Designing a minibinder against an AsnC-family transcriptional regulator

This site on an AsnC-family transcriptional regulator from Cytophagales poses a mixed chemical problem. A strand offers backbone groups that need hydrogen-bond partners, while a neighboring helix sets nonpolar side chains among polar and charged ones. A binder must cover the oily surface and compensate the polar groups for the water it displaces.

Target sequence: MMDKLNWSILKLLQENARLSYVEIGKQVGLSAPAVAERIARMEEKGLIEHYRACLNLSEIGLPLTAFVSLKVRVGKLDELLRLVPDLPEIYECHRVTGNECLIMKAALRSPAQLEQLINKLMEYGEPTTSVILSSPVSHKVFQDPRAALSE

Starting binder, 78 residues: GRPNLPRHTIDLTVAPDGSDAKLELAIELVEHYIRRQAEGVINGKDAPFAVRFELTVNKDSALAARLEALVREFEAAQ

Modelled complex:
């Protein structure tokens, strides 16, 4: 499994993945080569999946973010699942428990773009849109789940 | 009568933690649909779908009051 040093490295990477291995090493008490070896191993095992930039959607012209939920009409789910990947407005789509329910996250320029998206979805069900007003938690730093169980 | 159109529901819950910028976006959204309803492209006899707002206001601000008034205007024009 993972030791305390790996969790310390992971905490730092989750907060700022642009930290150098020297900087990480100073904080966790390892040399830069030792940090690099640990990180490479976690990447090789698939524990670290990706490094990605997080964008400010408002600053790139997509200020209207919303959840769009849809109870899909009988017989329409397979067709919709093939369509959704081609909808650039939808950046997350999850099939959830319930009667053929999809929950999607949309990022939109404007109310007019929301209307255009909804027009594409109406064939498949009746959407409910919940406009995102704030995101008090958006990028949680994960910690060792077993640490909460110990004294 | 009331049309039996497919419905798009927009849930606008105004919470105390809502920013003014996000409230202004919600206002813009309601204003958009007020115009589209006046044009007959939603909620009309020949419209492809209906739009309904569900609104709960839990914030005492001028923007929240304006949003509530606009939703009431939208509903009254139906």
């Amino acid at each position: 499994m993972m030791d305390k040093l790996n969790w310390s490295i992971l905490k730092l990477l989750q907060e700022n993945a642009r930290l150098s291995y020297v900087e990480i090493g100073k904080q966790v008490g390892l040399s830069a080569p030792a940090v690099a070896e640990r990180i490479a191993r976690m990447e090789e095992k698939g524990l670290i999946e990706h490094y990605r930039a997080c964008l400010n959607l408002s600053e790139i012209g997509l200020p209207l973010t919303a959840f769009v939920s849809l109870k899909v009409r009988v017989g329409k789910l397979d067709e919709l699942l093939r369509l959704v990947p081609d909808l650039p407005e939808i950046y997350e789509c999850h099939r959830v428990t319930g009667n053929e329910c999809l929950i999607m996250k949309a990022a939109l320029r404007s109310p007019a773009q929301l209307e255009q998206l909804i027009n594409k979805l109406m064939e498949y069900g009746e959407p409910t849109t919940s406009v995102i007003l704030s995101s008090p938690v958006s990028h949680k730093v994960f910690q060792d789940p077993r640490a909460a169980l110990s004294e | 009568g009331r049309p039996n159109l497919p419905r798009h529901t927009i849930d606008l819950t105004v919470a105390p933690d809502g920013s003014d910028a996000k409230l202004e976006l919600a206002i813009e959204l309601v204003e958009h649909y007020i115009r589209r309803q006046a044009e007959g492209v939603i909620n009309g006899k020949d419209a492809p779908f209906a739009v309904r707002f569900e609104l709960t206001v839990n914030k005492d601000s001028a923007l929240a009051a304006r949003l509530e008034a606009l939703v009431r205007e939208f509903e009254a024009a139906q």

All structures and outcomes here come from computational prediction, and no binding has been measured.

The binder's first strand runs along target Glu126 to Val131, its first helix faces target Pro111 to Glu115, and a loop reaches target Ile118, Asn119 and Met122. Each variant is compared with the parent sequence, meaning the best design up to that point.

1. What happens with L29D in the binder's helix and F49V in a loop? The pair is computed to be strongly unfavorable. In the parent, Leu29 touches target Pro111 and Leu114, and Phe49 covers target Ile118, Asn119 and Met122. The variant cannot be placed reliably on the target. A charge on nonpolar surface and a smaller loop side chain could each be responsible.

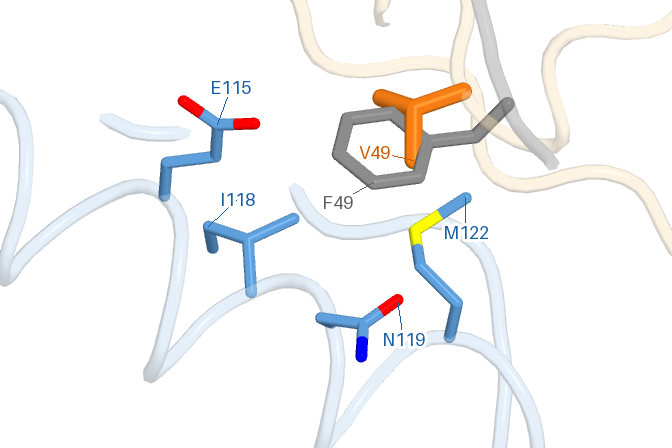
F49V laid onto the parent's pose near target Ile118, Asn119 and Met122, with the old side chain gray, the new one orange and target residues blue. These views use one predicted model apiece and draw its polar contacts as dashes; the discussion ignores those that don't recur across predictions.

2. How does the binder fare with D17L in a loop and R36G in the helix? Binding is predicted to weaken greatly. Asp17 only grazes target Ser134, but Arg36 forms a salt bridge with target Glu115. No dependable complex emerges for the variant. Glycine removes the positive charge and tends to destabilize helices, making it the likelier cause, though neither replacement is tested alone.

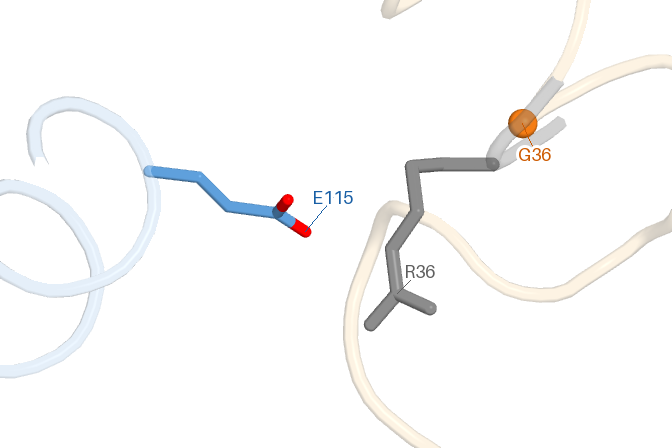
R36G beside target Glu115.

3. What does the helix replacement H32T do? It is expected to hurt. His32 rests against target Pro111 and Ala112 and hydrogen-bonds to target Glu115, whereas with threonine the binder's placement is uncertain. A short, branched side chain probably cannot span the surface that the ring covers.

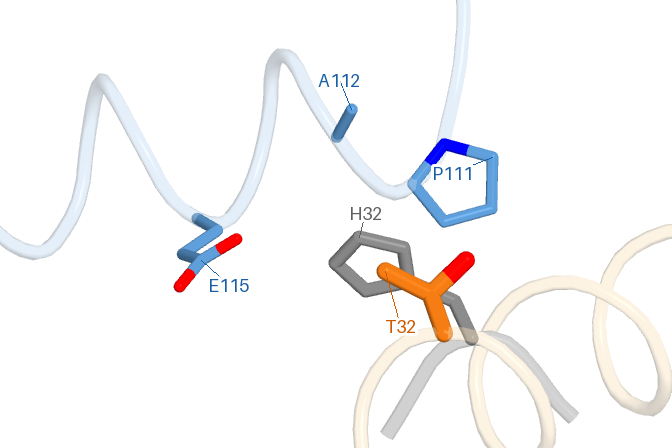
H32T with target Pro111, Ala112 and Glu115.

4. What follows from adding a hydroxyl in the loop, with F49Y? This is predicted to strengthen binding. Tyr49 keeps the ring's contacts with target Ile118 and Met122, and it hydrogen-bonds to target Asn119, which phenylalanine merely touches. Tyrosine seems to suit a nonpolar patch with a polar rim. F49Y enters the parent sequence.

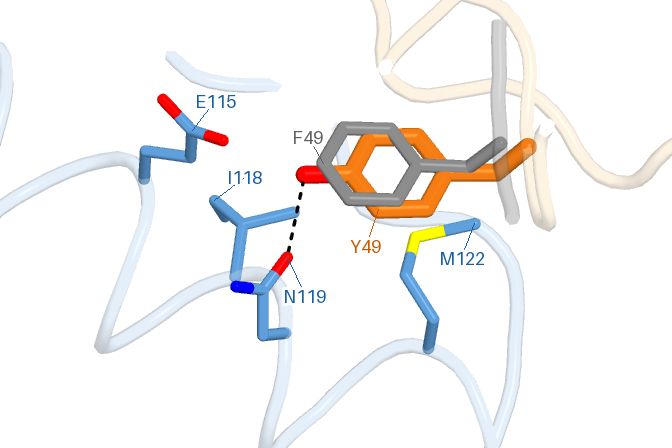
F49Y among target Ile118, Asn119 and Met122.

5. Do R7L and T9I, both in the strand, change anything? The predicted result is about the same. Binder position 7 keeps its backbone hydrogen bond to target Glu126. Position 9 still pairs with target Pro127 and Thr129 and touches Thr128, although binder His8 loses contact with target Leu114. Backbone bonding can survive a change of side chain, which may explain the tolerance. The parent stays.

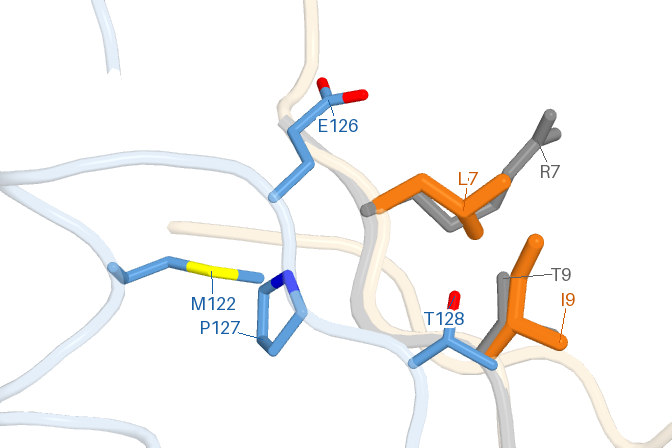
R7L and T9I along target Glu126, Pro127 and Thr128.

6. What comes of H8T in the strand with L29I in the helix? The combination is computed to be unfavorable. His8 nestles among target Leu114, Ile118, Pro127 and Thr129, hydrogen-bonding to the last. Thr8 manages only contact with Ile118 and a bond to the Pro127 backbone. Ile29 adds target Leu64 and Leu114 to the leucine's Pro111 contact, but binder Pro6 and Tyr49 lose target Met122 and Ile118, respectively. An underfilled position 8 is a plausible cause.

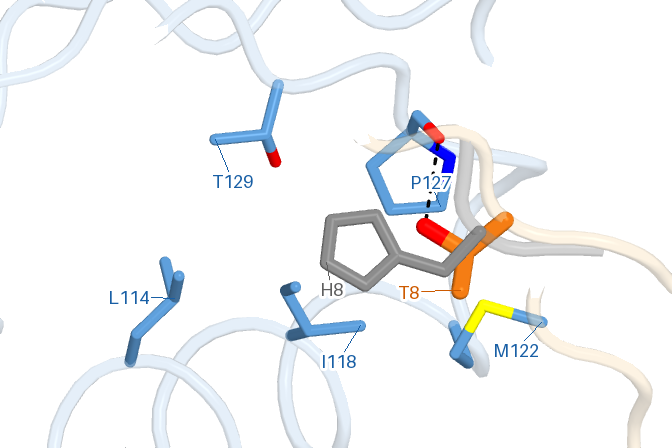
H8T amid target Leu114, Ile118, Pro127 and Thr129.

7. How do the strand replacements R7I and T13D perform together? They are expected to help, and both are carried forward. Ile7 makes the same backbone bond to target Glu126 as arginine, and position 13 hardly reaches target Leu133 before or after. The contacts do not explain the gain.

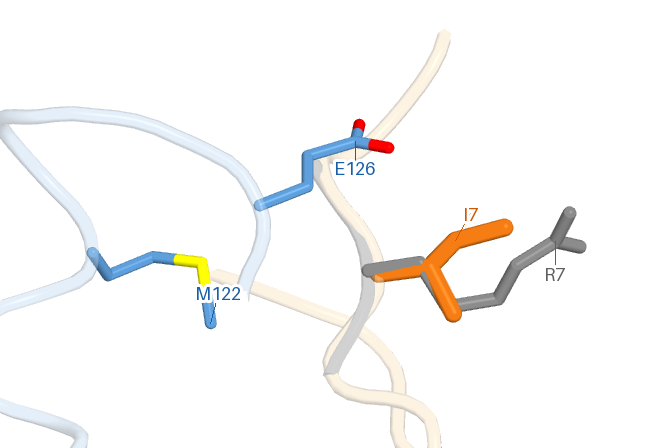
R7I near target Met122 and Glu126.

8. What is the effect of Y33E in the helix? It is predicted to weaken binding sharply. Tyr33 lies against target Glu115, while Glu33 finds no lasting partner, and binder Tyr49 loses its hydrogen bond to target Asn119. The likely costs are the missing ring and a negative charge near the target's glutamate.

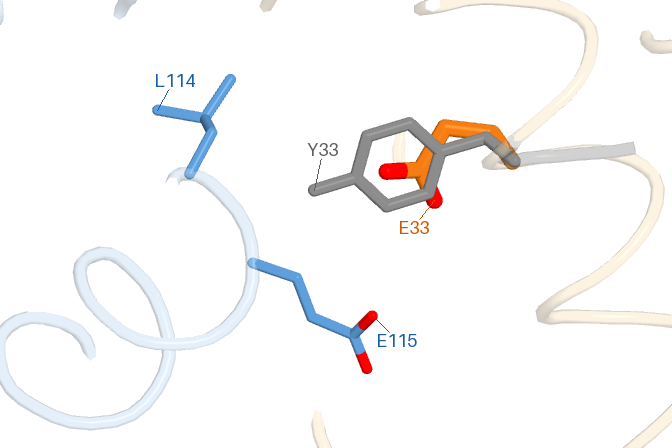
Y33E with target Leu114 and Glu115.

9. Does the loop replacement S19I matter? It is computed to be highly unfavorable. Ser19 only brushes target Leu133, yet the variant has no trustworthy bound arrangement. So faint a contact cannot account for this; perhaps the loop needs a small or polar residue to hold its shape.

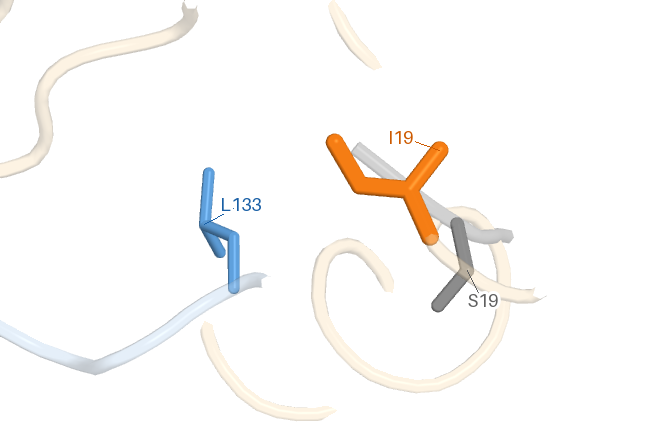
S19I next to target Leu133.

10. What about I7E in the strand with H32Y in the helix? Together they are expected to hurt. Glu7 retains the backbone bond to target Glu126, and Tyr32 retains the histidine's contacts while lying against target Glu115. Binder Tyr33 and Arg36, however, lose their close fit with Glu115. The larger ring may crowd its neighbors, or Glu7 may be repelled by Glu126.

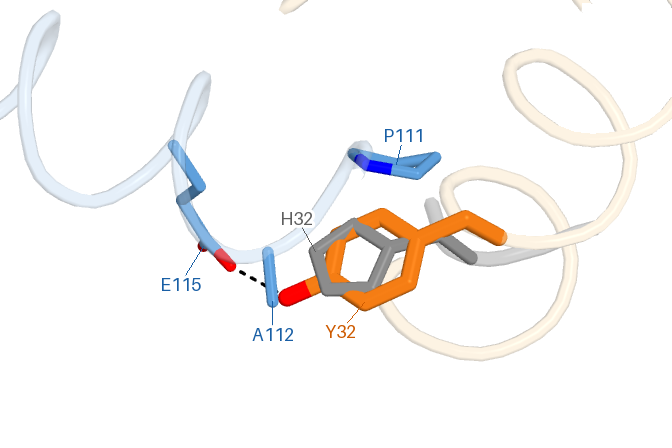
H32Y facing target Pro111, Ala112 and Glu115.

11. What if a strand side chain is shortened, with I7V? Predicted binding is essentially unchanged. The backbone bond to target Glu126 persists, and binder Asp11 picks up contact with target Ser130. Isoleucine's extra carbon appears dispensable, though the parent keeps it.

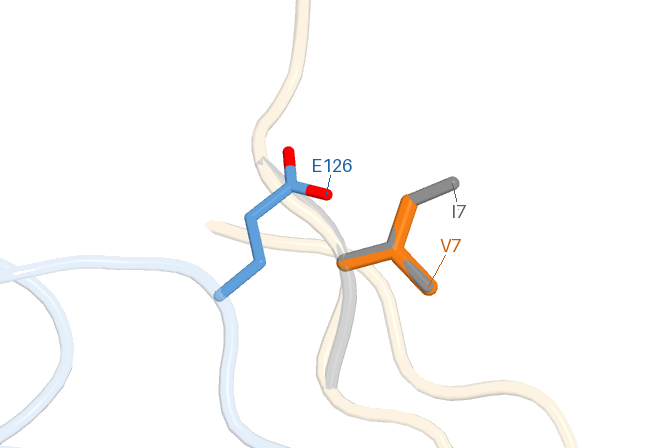
I7V beside target Glu126.

12. And if the branch point moves instead, with I7L? This is computed to be neutral, so Ile7 remains. Leucine preserves the bond to target Glu126. Binder Asp11 and Leu12 gain contact with target Ser130 and Val131, respectively, while binder His8 loses target Leu114. Position 7 seems to work mainly through its backbone.

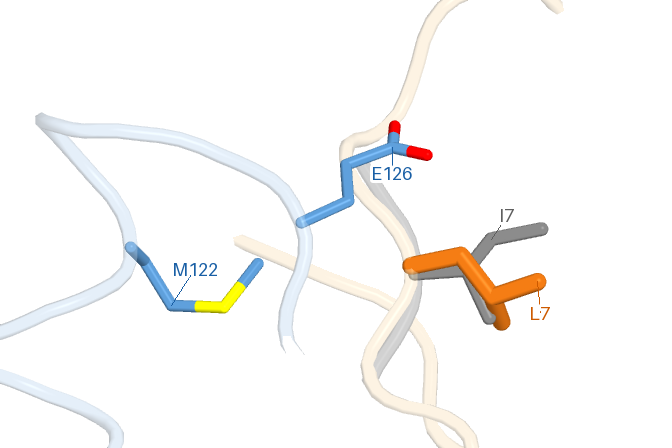
I7L near target Met122 and Glu126.

13. How do D13P in the strand and R36Q in the helix compare with the parent? They are predicted to weaken binding. Position 13 stays at the fringe of target Leu133. Gln36 touches and hydrogen-bonds to target Glu115 but, being neutral, cannot reproduce arginine's salt bridge. That loss may matter, as may proline's poor fit in a strand.

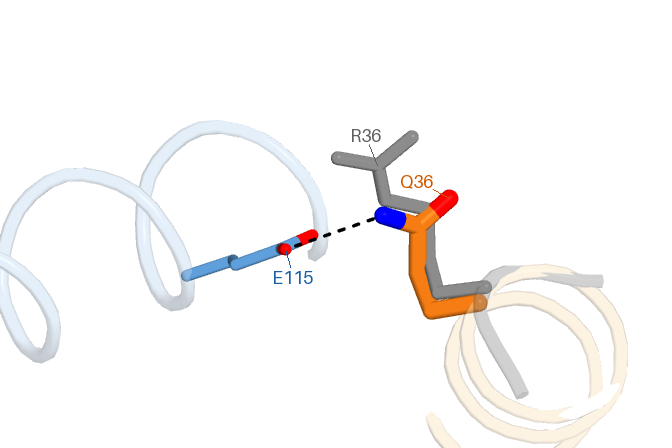
R36Q opposite target Glu115.

14. What results from H8Q in the strand and E28P in the helix? The pair is expected to hurt badly. In the parent, His8 sits between the target's helix and strand, bonded to target Thr129, and Glu28 meets target Pro111. The variant's position on the target is unresolved. Losing the ring, distorting the helix with proline, or both could explain it.

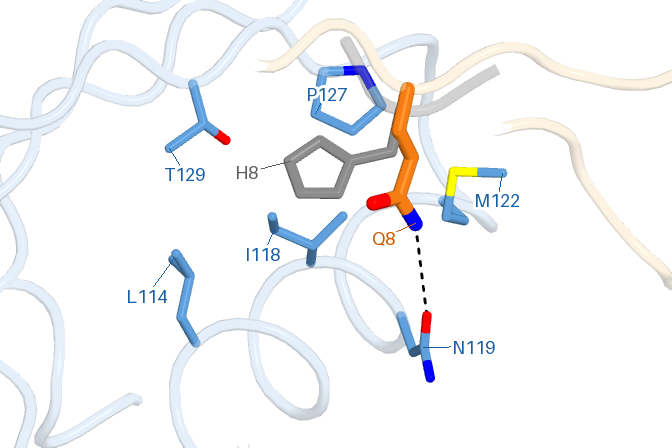
H8Q among target Leu114, Ile118, Pro127 and Thr129.

15. What does reversing a strand charge with D11R do? It is computed to be favorable. Arg11 maintains the backbone pairing with target Thr129 and adds contact with target Thr128, while binder Leu12 settles against target Val131. Arginine's length probably lets it lie across surface that aspartate cannot reach. D11R joins the parent sequence.

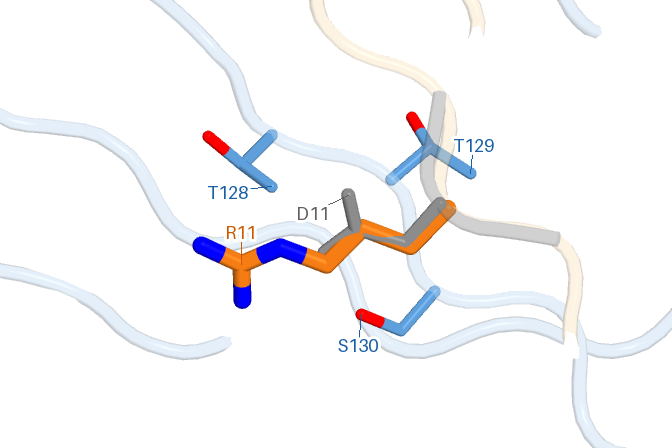
D11R along target Thr128, Thr129 and Ser130.

16. How does T9I in the strand fare alongside G18V in a loop? This variant is predicted to strengthen binding, and it becomes the parent. Ile9 reproduces threonine's contacts, while Val18 reaches target Leu133, where glycine has no stable contact. Binder Leu25 gains target Leu64, and binder Leu29 loses target Leu114. The new nonpolar contact at Val18 is a reasonable explanation, but no variant isolates it.

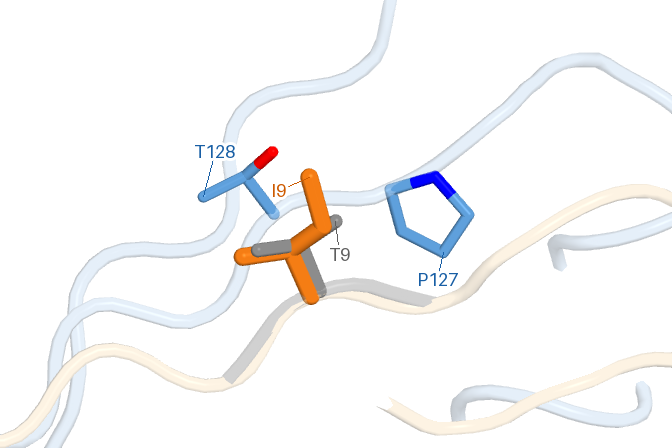
T9I with target Pro127 and Thr128.

17. What happens with H32F in the helix? Little change is expected, and the parent keeps histidine. Phe32 covers target Pro111, Ala112 and Glu115 without the hydrogen bond, and binder Tyr33 loses contact with Glu115. Set beside H32T, this suggests that a ring's coverage can make up for the missing bond.

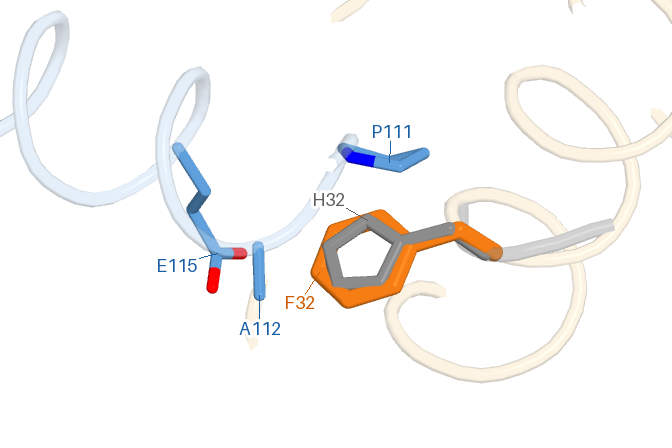
H32F against target Pro111, Ala112 and Glu115.

18. What do P6R and I7R do where a loop enters the strand? Their computed effect is about nil, and neither is kept. Like proline, Arg6 touches target Met122 and Glu126. It adds a hydrogen bond to the Met122 backbone but approaches the positive charge of target Arg73, so gain and cost may cancel. Position 7 makes only glancing contact in either design.

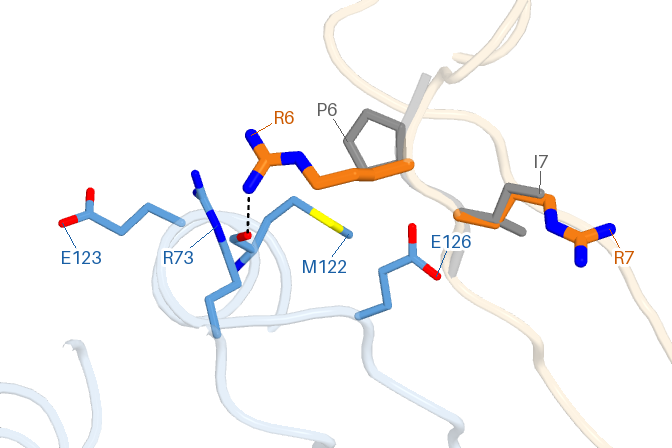
P6R and I7R near target Arg73, Met122 and Glu126.

19. How does the helix respond to L29Y and R36Y? Binding is predicted to weaken greatly. Leu29 touches only target Pro111, while Tyr29 also reaches target Leu64, Ser110 and Leu114 and bonds to the Ser110 backbone. Tyr36, however, gives up the salt bridge and scarcely meets target Glu115. Binder His32 loses its bond to Glu115, Tyr33 its contact there, and Tyr49 its bond to target Asn119. The added contacts apparently cannot repay these losses.

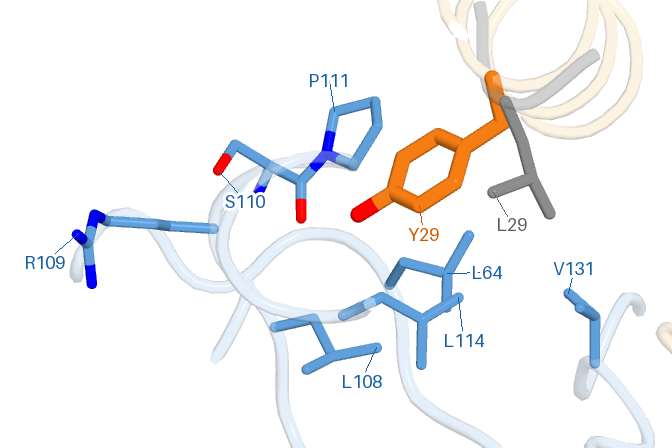
L29Y amid target Leu64, Ser110, Pro111 and Leu114.

The best design overall is variant 16, which carries R7I, T9I, D11R, T13D, G18V and F49Y. It is computed to be far more favorable than the start, and its interface is predicted with confidence.

Final sequence: GRPNLPIHIIRLDVAPDVSDAKLELAIELVEHYIRRQAEGVINGKDAPYAVRFELTVNKDSALAARLEALVREFEAAQ

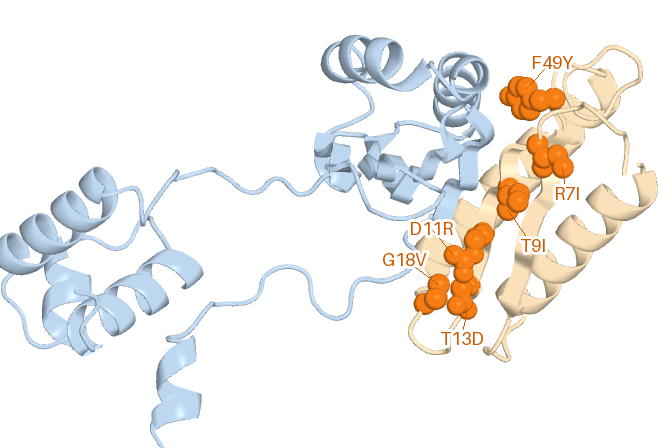
The whole final complex, with the target pale blue, the binder pale orange and side chains that differ from the start as orange spheres.

What does this target want from a binder? The predictions favor a strand whose backbone pairs with target Pro127, Thr129 and Val131, with binder His8 filling the space between the target's strand and helix and a long side chain, Arg11, lying over target Thr128. In the binder's loops they favor Tyr49, which covers target Ile118 and Met122 while bonding to Asn119, and possibly a nonpolar residue at 18 against target Leu133. Binder position 7 accepts several side chains.

On the binder's helix, the predictions favor surrounding target Glu115 with histidine or phenylalanine at 32, tyrosine at 33 and positively charged arginine at 36, while Leu29 meets target Pro111. The evidence for positions 8, 29 and 36 comes only from paired replacements, as does the caution against proline within the strand or helix. The clearest things to avoid in the binder, each computed to be unfavorable alone, are a short threonine at 32, an acidic glutamate at 33 and a bulky isoleucine in place of Ser19.